# Mutations in a nanobody against a Luteipulveratus Roadblock/LAMTOR2 domain-containing protein

Target sequence: MTTHERPERWAAESLARPDRATALLDDLLTDADRERGSITLLLCDRDGLLLEPLALSLGDDDRSAEADSMLARLTGVFEAARASSLVMAVVRPGYSAVTDADRRWHQAVIDLTSSGPVRLLGTYVVTRSDVVRLPDPLPCSA

Starting nanobody (VHH): QVQLQESGGGLVQAGGSLRLSCAASGSTDSKDQMGWYRQAPGKQREFVAISEPGFILHAGSVKGRFTISRDNAKNTVYLQMNSLEPEDTAVYYCNVQDTDGHYWGQGTQVTVSA

Predicted complex (target, then binder):
């Protein structure tokens, strides 16, 4: 039996902090995960503490054009976990320069979380050698 | 309406394997989300895995040990559980989600002994 290094919640810190989210993603995602590609969702409580990591496997095809509908169908999973916030990671091979597919996933999770009960803590791209946080959404004109 | 029939639960020693099945009948669509949740005594129901066209989602706690698959011709979802641990002991519930909401099976008991 391996002890997965799921942090004990007594010392855990919010995954809203980029250094904590980066460290967790770097530890959680193996080289094989990064080569295979996926979407990782870290479901968190209202304080940004990790409840459950999820691995969304998409097969070989780029599915970023369908990201909105795919994420929307997961709200039942978020509710069952009693998630109040989440981190999303686009896990993929290649280099860390942000792609159009990365942006589509990012925009999809922004849209999902902009008015719902689950808050987005951050979106990351995880490649073979890097974990990169995507910029926060642009402010709307008021 | 959707009706769900689960099977394949039982008692197994740690390190063992089980395969759960859930057949859906009634007003089902191959595009529906089908999956598995579990509830251990004294704990809240937790997500295990779901399958739908184009993607599979697994909880991190079962990644690499459990595999969900689906036979659309039989409208059946399977959960292959390998390397079982006592912590996997729970009632496993089949779930189908469509636009109207969630449908749940009655559950099948999985017990993993040390």
């Amino acid at each position: 039996m391996t002890t997965h290094e799921r942090p004990e919640r007594w010392a855990a810190e919010s995954l809203a902090r980029p250094d904590r989210a980066t460290a967790l993603l770097d530890d959680l995602l193996t080289d094989a995960d990064r080569e295979r590609g996926s979407i990782t969702l870290l479901l968190c409580d209202r304080d940004g503490l990790l409840l459950e990591p999820l691995a969304l496997s998409l097969g070989d095809d780029d599915r970023s054009a369908e990201a909105d509908s795919m994420l929307a169908r997961l709200t039942g999973v978020f509710e069952a976990a009693r998630a109040s916030s989440l981190v999303m990671a686009v896990v993929r091979p290649g280099y860390s320069a942000v792609t159009d597919a990365d942006r589509r996933w990012h925009q999809a999770v922004i849209d999902l979380t902009s008015s719902g009960p689950v808050r987005l803590l951050g979106t990351y791209v995880v490649t073979r050698s890097d974990v990169v946080r995507l910029p926060d959404p642009l402010p709307c004109s008021a | 309406q959707v009706q769900l029939q689960e099977s394949g639960g039982g008692l197994v020693q740690a390190g063992g394997s089980l395969r759960l099945s859930c057949a859906a009948s009634g007003s089902t669509d191959s595009k529906d989300q089908m999956g598995w949740y579990r509830q251990a005594p004294g704990k809240q129901r937790e997500f295990v895995a779901i399958s739908e066209p184009g993607f599979i989602l697994h909880a991190g706690s079962v990644k690499g040990r459990f595999t969900i698959s689906r036979d659309n011709a039989k409208n059946t979802v399977y959960l292959q559980m390998n390397s079982l641990e006592p912590e996997d002991t729970a009632v496993y519930y089949c779930n189908v989600q469509d636009t109207d909401g969630h449908y749940w099976g009655q559950g099948t008991q999985v017990t993993v002994s040390a």

The site comprised a target strand, Glu52 to Ser57, and a helical face bearing Met70, Arg73, Leu74 and Val77. The binder's CDR2 formed backbone hydrogen bonds with the strand, while its Phe47, Phe55 and Leu57 lay against hydrophobic side chains. Salt bridges joined binder Glu52 to target Arg73 and binder Lys63 to target Asp33.

All structures and binding outcomes here were computational predictions, and none was measured. Numbering is sequential along each chain and follows no antibody scheme. Each variant was built on and compared with the template, the best design up to that point.

## Leucine 57 to serine

Mutating leucine 57 to serine had a large negative predicted effect. Binder Leu57 had nestled among target Leu54, Leu56, Leu74 and Val77, whereas the variant could not be placed reliably. A small polar side chain probably could not fill this hydrophobic patch.

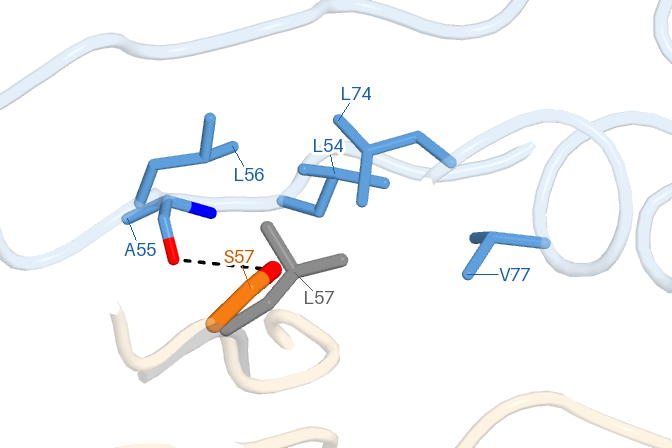
Leucine 57 to serine (old side chain gray, new orange), with target residues including Leu54, Leu56, Leu74 and Val77 in blue. Only one of the repeated predictions is pictured each time, with dashes for its possible hydrogen bonds; some don't hold up in repeat predictions, and the text doesn't count them.

## Glutamate 52 to tyrosine, phenylalanine 55 to valine

Changing glutamate 52 to tyrosine and phenylalanine 55 to valine gave a poorer predicted binder. The tyrosine rested on target Arg73 and hydrogen-bonded to the Met70 backbone, but the salt bridge was gone. The valine retained target Leu56 while losing Leu58, Met70 and Leu74. Either mutation could have been responsible.

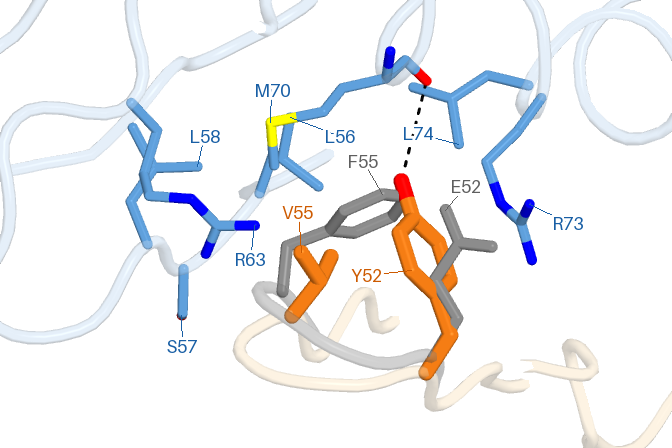
Glutamate 52 to tyrosine and phenylalanine 55 to valine, with target Leu56, Leu58, Met70, Arg73 and Leu74.

## Alanine 59 to histidine

Alanine 59 to histidine left predicted binding about the same. The larger side chain reached target Pro53 as well as Glu52, perhaps offsetting a lost hydrogen bond between the binder's Gly60 backbone and target Glu52.

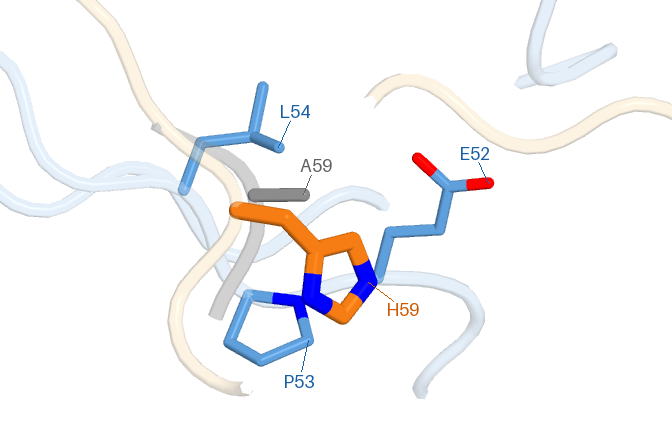
Alanine 59 to histidine beside target Glu52, Pro53 and Leu54.

## Histidine 102 to asparagine

With histidine 102 to asparagine, the nanobody was predicted to bind more tightly and became the template. This CDR3 histidine had only grazed target Gly76, and asparagine made no lasting contact, so the contacts did not explain the gain.

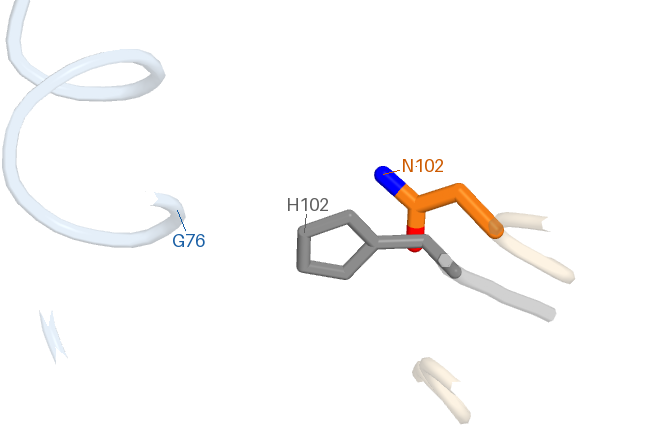
Histidine 102 to asparagine near target Gly76.

## Isoleucine 50 to valine, leucine 57 to tryptophan

Together, isoleucine 50 to valine and leucine 57 to tryptophan were predicted to destabilize the complex greatly. No dependable binding arrangement emerged. Binder Ile50 had merely brushed target Leu74 and Val77, so crowding by tryptophan in leucine's place seemed the likelier cause, though neither mutation was tested alone.

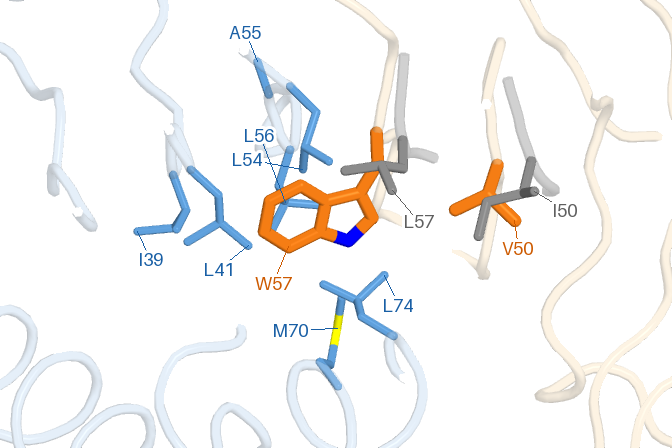
Isoleucine 50 to valine and leucine 57 to tryptophan, with target Leu54, Leu56, Met70 and Leu74.

## Glycine 54 to arginine

Glycine 54 to arginine produced a far better predicted binder, which became the template. Where glycine had made only glancing contact, arginine lay along target Arg63 and Met70, formed a salt bridge with Glu66 and hydrogen-bonded to Ser69. These gains apparently outweighed the nearby positive charge of target Arg73 and the loss of binder Glu52's packing against it.

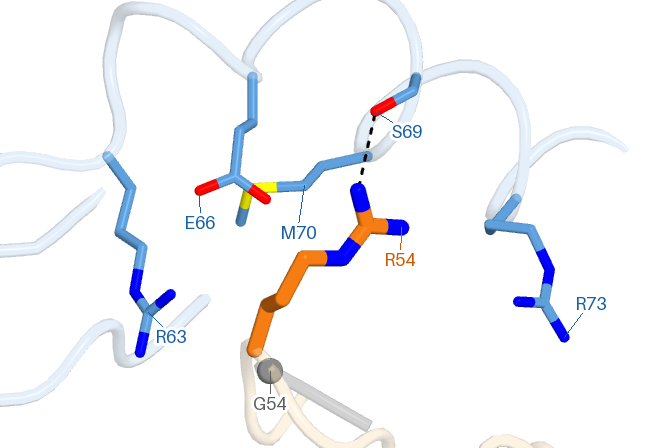
Glycine 54 to arginine among target Arg63, Glu66, Ser69, Met70 and Arg73.

## Glutamate 52 to aspartate

The predicted effect of glutamate 52 to aspartate was neutral, and the template stayed. The shorter acid preserved the salt bridge to target Arg73, although binder Gln33 lost its hydrogen bond to that residue's backbone.

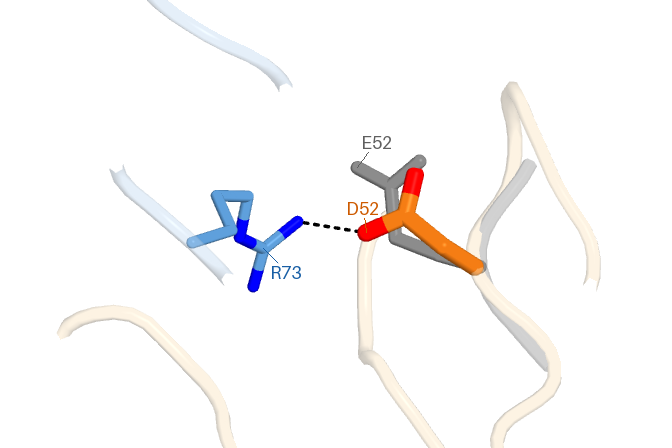
Glutamate 52 to aspartate beside target Arg73.

## Proline 53 to glycine

The variant carrying proline 53 to glycine was predicted to bind much more weakly. Neither residue made substantial target contact, but neighboring binder Arg54 left target Glu66, Ser69 and Met70 and paired with Asp61. The rigid proline may have held the loop in a shape that aimed the arginine.

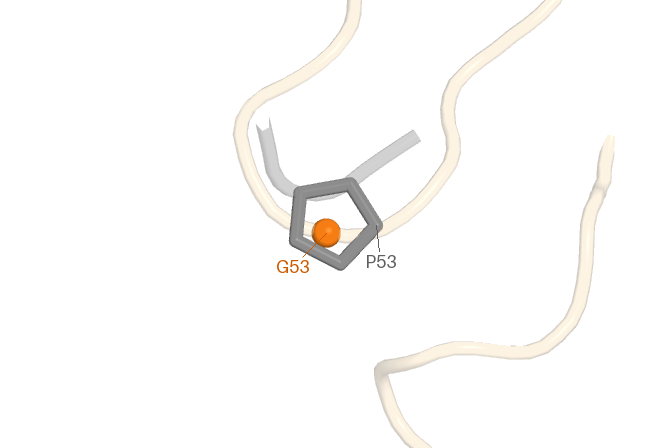
Proline 53 to glycine, with no target residue near enough to draw.

## Glutamine 33 to methionine, isoleucine 56 to leucine

Glutamine 33 to methionine with isoleucine 56 to leucine was predicted to stabilize the complex, and both entered the template. Methionine packed against target Arg73, replacing glutamine's hydrogen bond to its backbone. That arginine also gained a hydrogen bond with the binder's Lys31 backbone and renewed packing with binder Glu52. Binder position 56 kept its backbone bond to target Ser57. The new contacts thus centered on the arginine, but neither mutation could be credited alone.

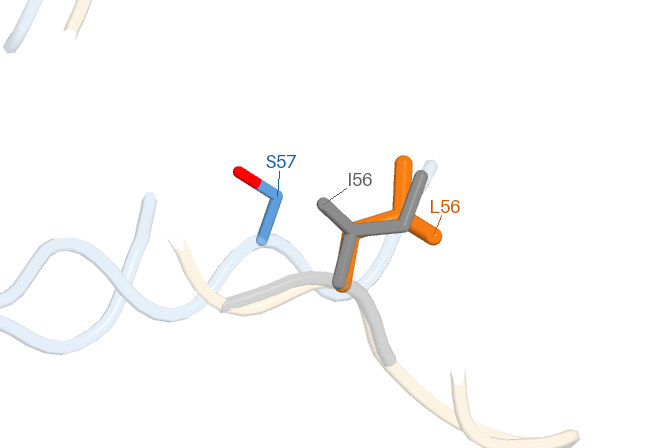
Isoleucine 56 to leucine beside target Ser57.

## Leucine 57 to proline

A far poorer predicted binder resulted from leucine 57 to proline. Of the hydrophobic contacts there, only a faint one with target Leu54 remained. The nanobody shifted, and its Gln44 parted from target Arg82. Proline probably lacked leucine's reach and may have distorted the backbone alongside the target strand.

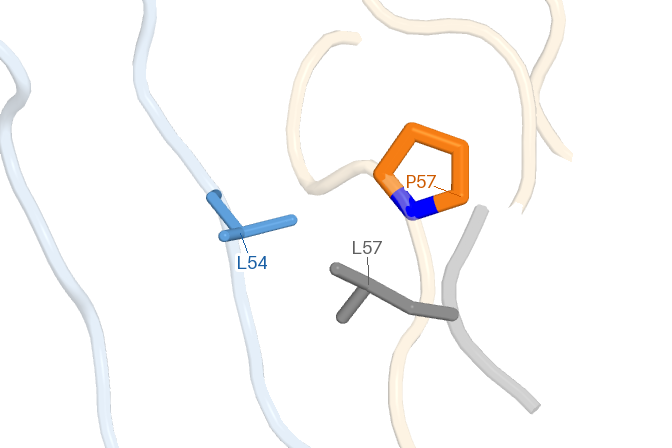
Leucine 57 to proline near target Leu54, with the old binder superimposed on the new pose.

## Leucine 56 to tyrosine

Predicted binding hardly moved with leucine 56 to tyrosine, which was not kept. The hydrogen bond to target Ser57 persisted, as it needed only backbone atoms. A new bond from the binder's Ser61 backbone to target Glu52 brought no evident benefit.

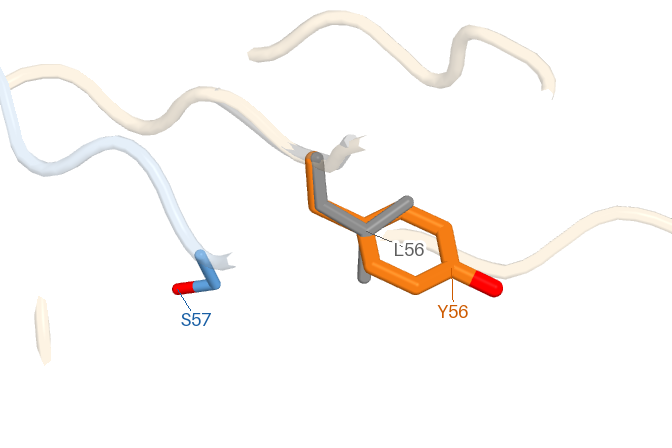
Leucine 56 to tyrosine beside target Ser57.

## Arginine 54 to isoleucine, leucine 57 to glycine

For arginine 54 to isoleucine plus leucine 57 to glycine, the predicted effect was strongly negative. Isoleucine still met target Arg63 and Met70 but could not bond to Glu66 or Ser69. Glycine only skimmed the target strand and lost Leu74 and Val77. Both losses plausibly contributed, despite new packing by binder Tyr37, Ile50 and Ala59.

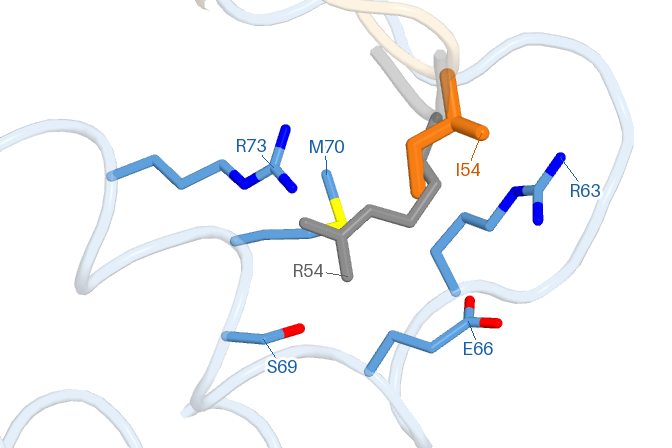
Arginine 54 to isoleucine among target Arg63, Glu66, Ser69, Met70 and Arg73.

## Glutamate 52 to aspartate, alongside Met33 and Leu56

On the updated template, glutamate 52 to aspartate again made little predicted difference and was not retained. Packing against target Arg73 disappeared while the salt bridge survived, suggesting that charge mattered more than length.

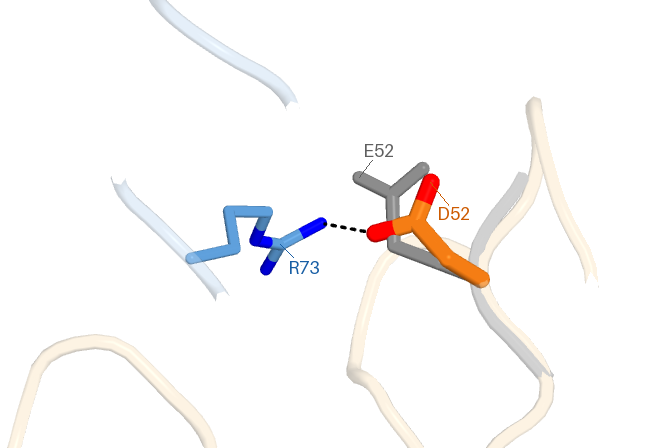
Glutamate 52 to aspartate with target Arg73.

## Isoleucine 50 to phenylalanine

Isoleucine 50 to phenylalanine gave a comparable predicted binder, leaving the template unchanged. The ring made fuller contact with target Val77, and binder Tyr37 reached target Ala80. However, binder Glu52 stopped packing against target Arg73, possibly canceling those gains.

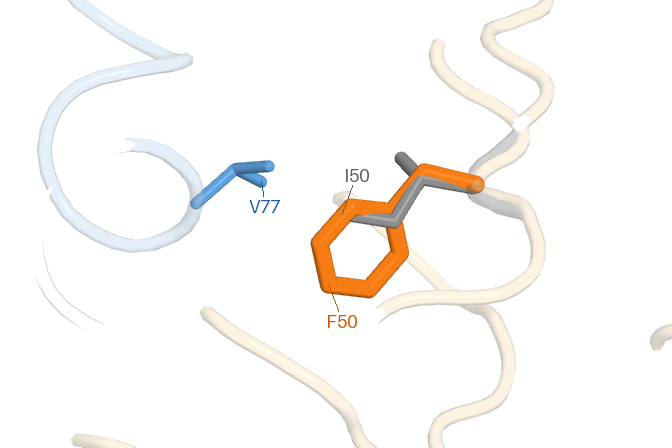
Isoleucine 50 to phenylalanine beside target Val77.

## Leucine 56 to glutamine

Leucine 56 to glutamine was predicted neither to stabilize nor to destabilize the complex appreciably, and leucine stayed. The backbone bond to target Ser57 held with a polar side chain too.

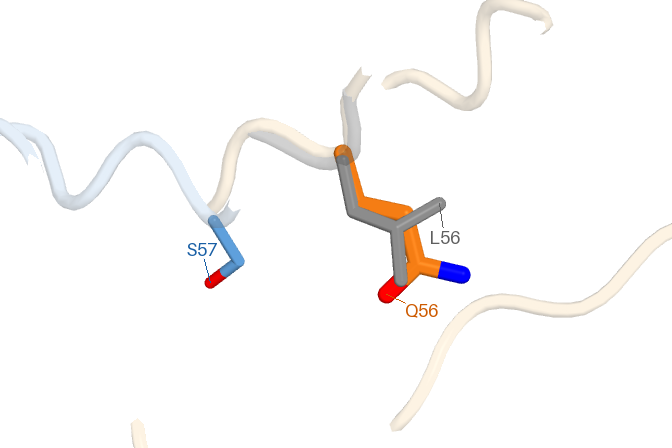
Leucine 56 to glutamine beside target Ser57.

## Arginine 54 to leucine

Mutating arginine 54 to leucine weakened predicted binding. Leucine leaned on target Glu66 and Met70 but offered no salt bridge or hydrogen bond. Packing alone apparently could not replace those polar interactions.

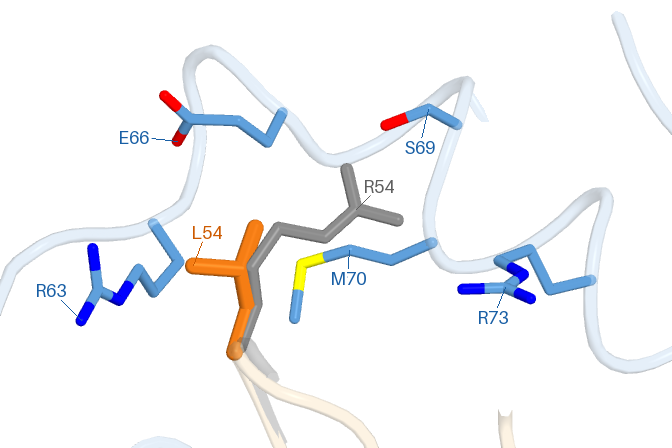
Arginine 54 to leucine among target Arg63, Glu66, Ser69, Met70 and Arg73.

## Arginine 54 to glycine

Reverting arginine 54 to glycine was predicted to destabilize the complex severely. All the side-chain contacts vanished, leaving a backbone hydrogen bond to target Arg63. The penalty exceeded leucine's, suggesting that packing also counted here.

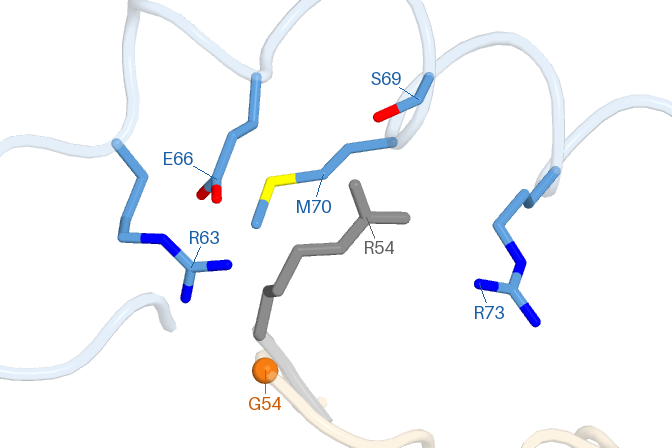
Arginine 54 to glycine among target Arg63, Glu66, Ser69, Met70 and Arg73.

## The final design

The best design combined histidine 102 to asparagine, glycine 54 to arginine, glutamine 33 to methionine and isoleucine 56 to leucine. It was a far better predicted binder than the starting nanobody, with a confidently modeled interface.

Final sequence: QVQLQESGGGLVQAGGSLRLSCAASGSTDSKDMMGWYRQAPGKQREFVAISEPRFLLHAGSVKGRFTISRDNAKNTVYLQMNSLEPEDTAVYYCNVQDTDGNYWGQGTQVTVSA

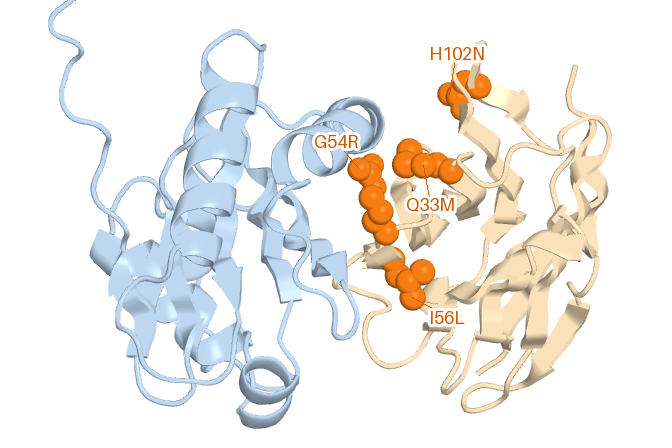
The final complex, with the target pale blue, the binder pale orange and the mutated side chains as orange spheres.

## What the predictions favored

The predictions favored leucine at binder position 57, seated between the target's strand and helix, and arginine at 54, combining packing with bonds to target Glu66 and Ser69. They also favored keeping binder Pro53, probably for loop shape. Either acid served at binder position 52 opposite target Arg73, while support for binder Phe55 and Met33 came only from paired mutations. Binder position 56 bonded through its backbone and accepted varied side chains, and enlarging 50 or 59 brought no clear gain.

The changes to avoid were those that removed Leu57, replaced Arg54 with an uncharged residue, put glycine at 53, or gave up the acid at 52 and the ring at 55 together.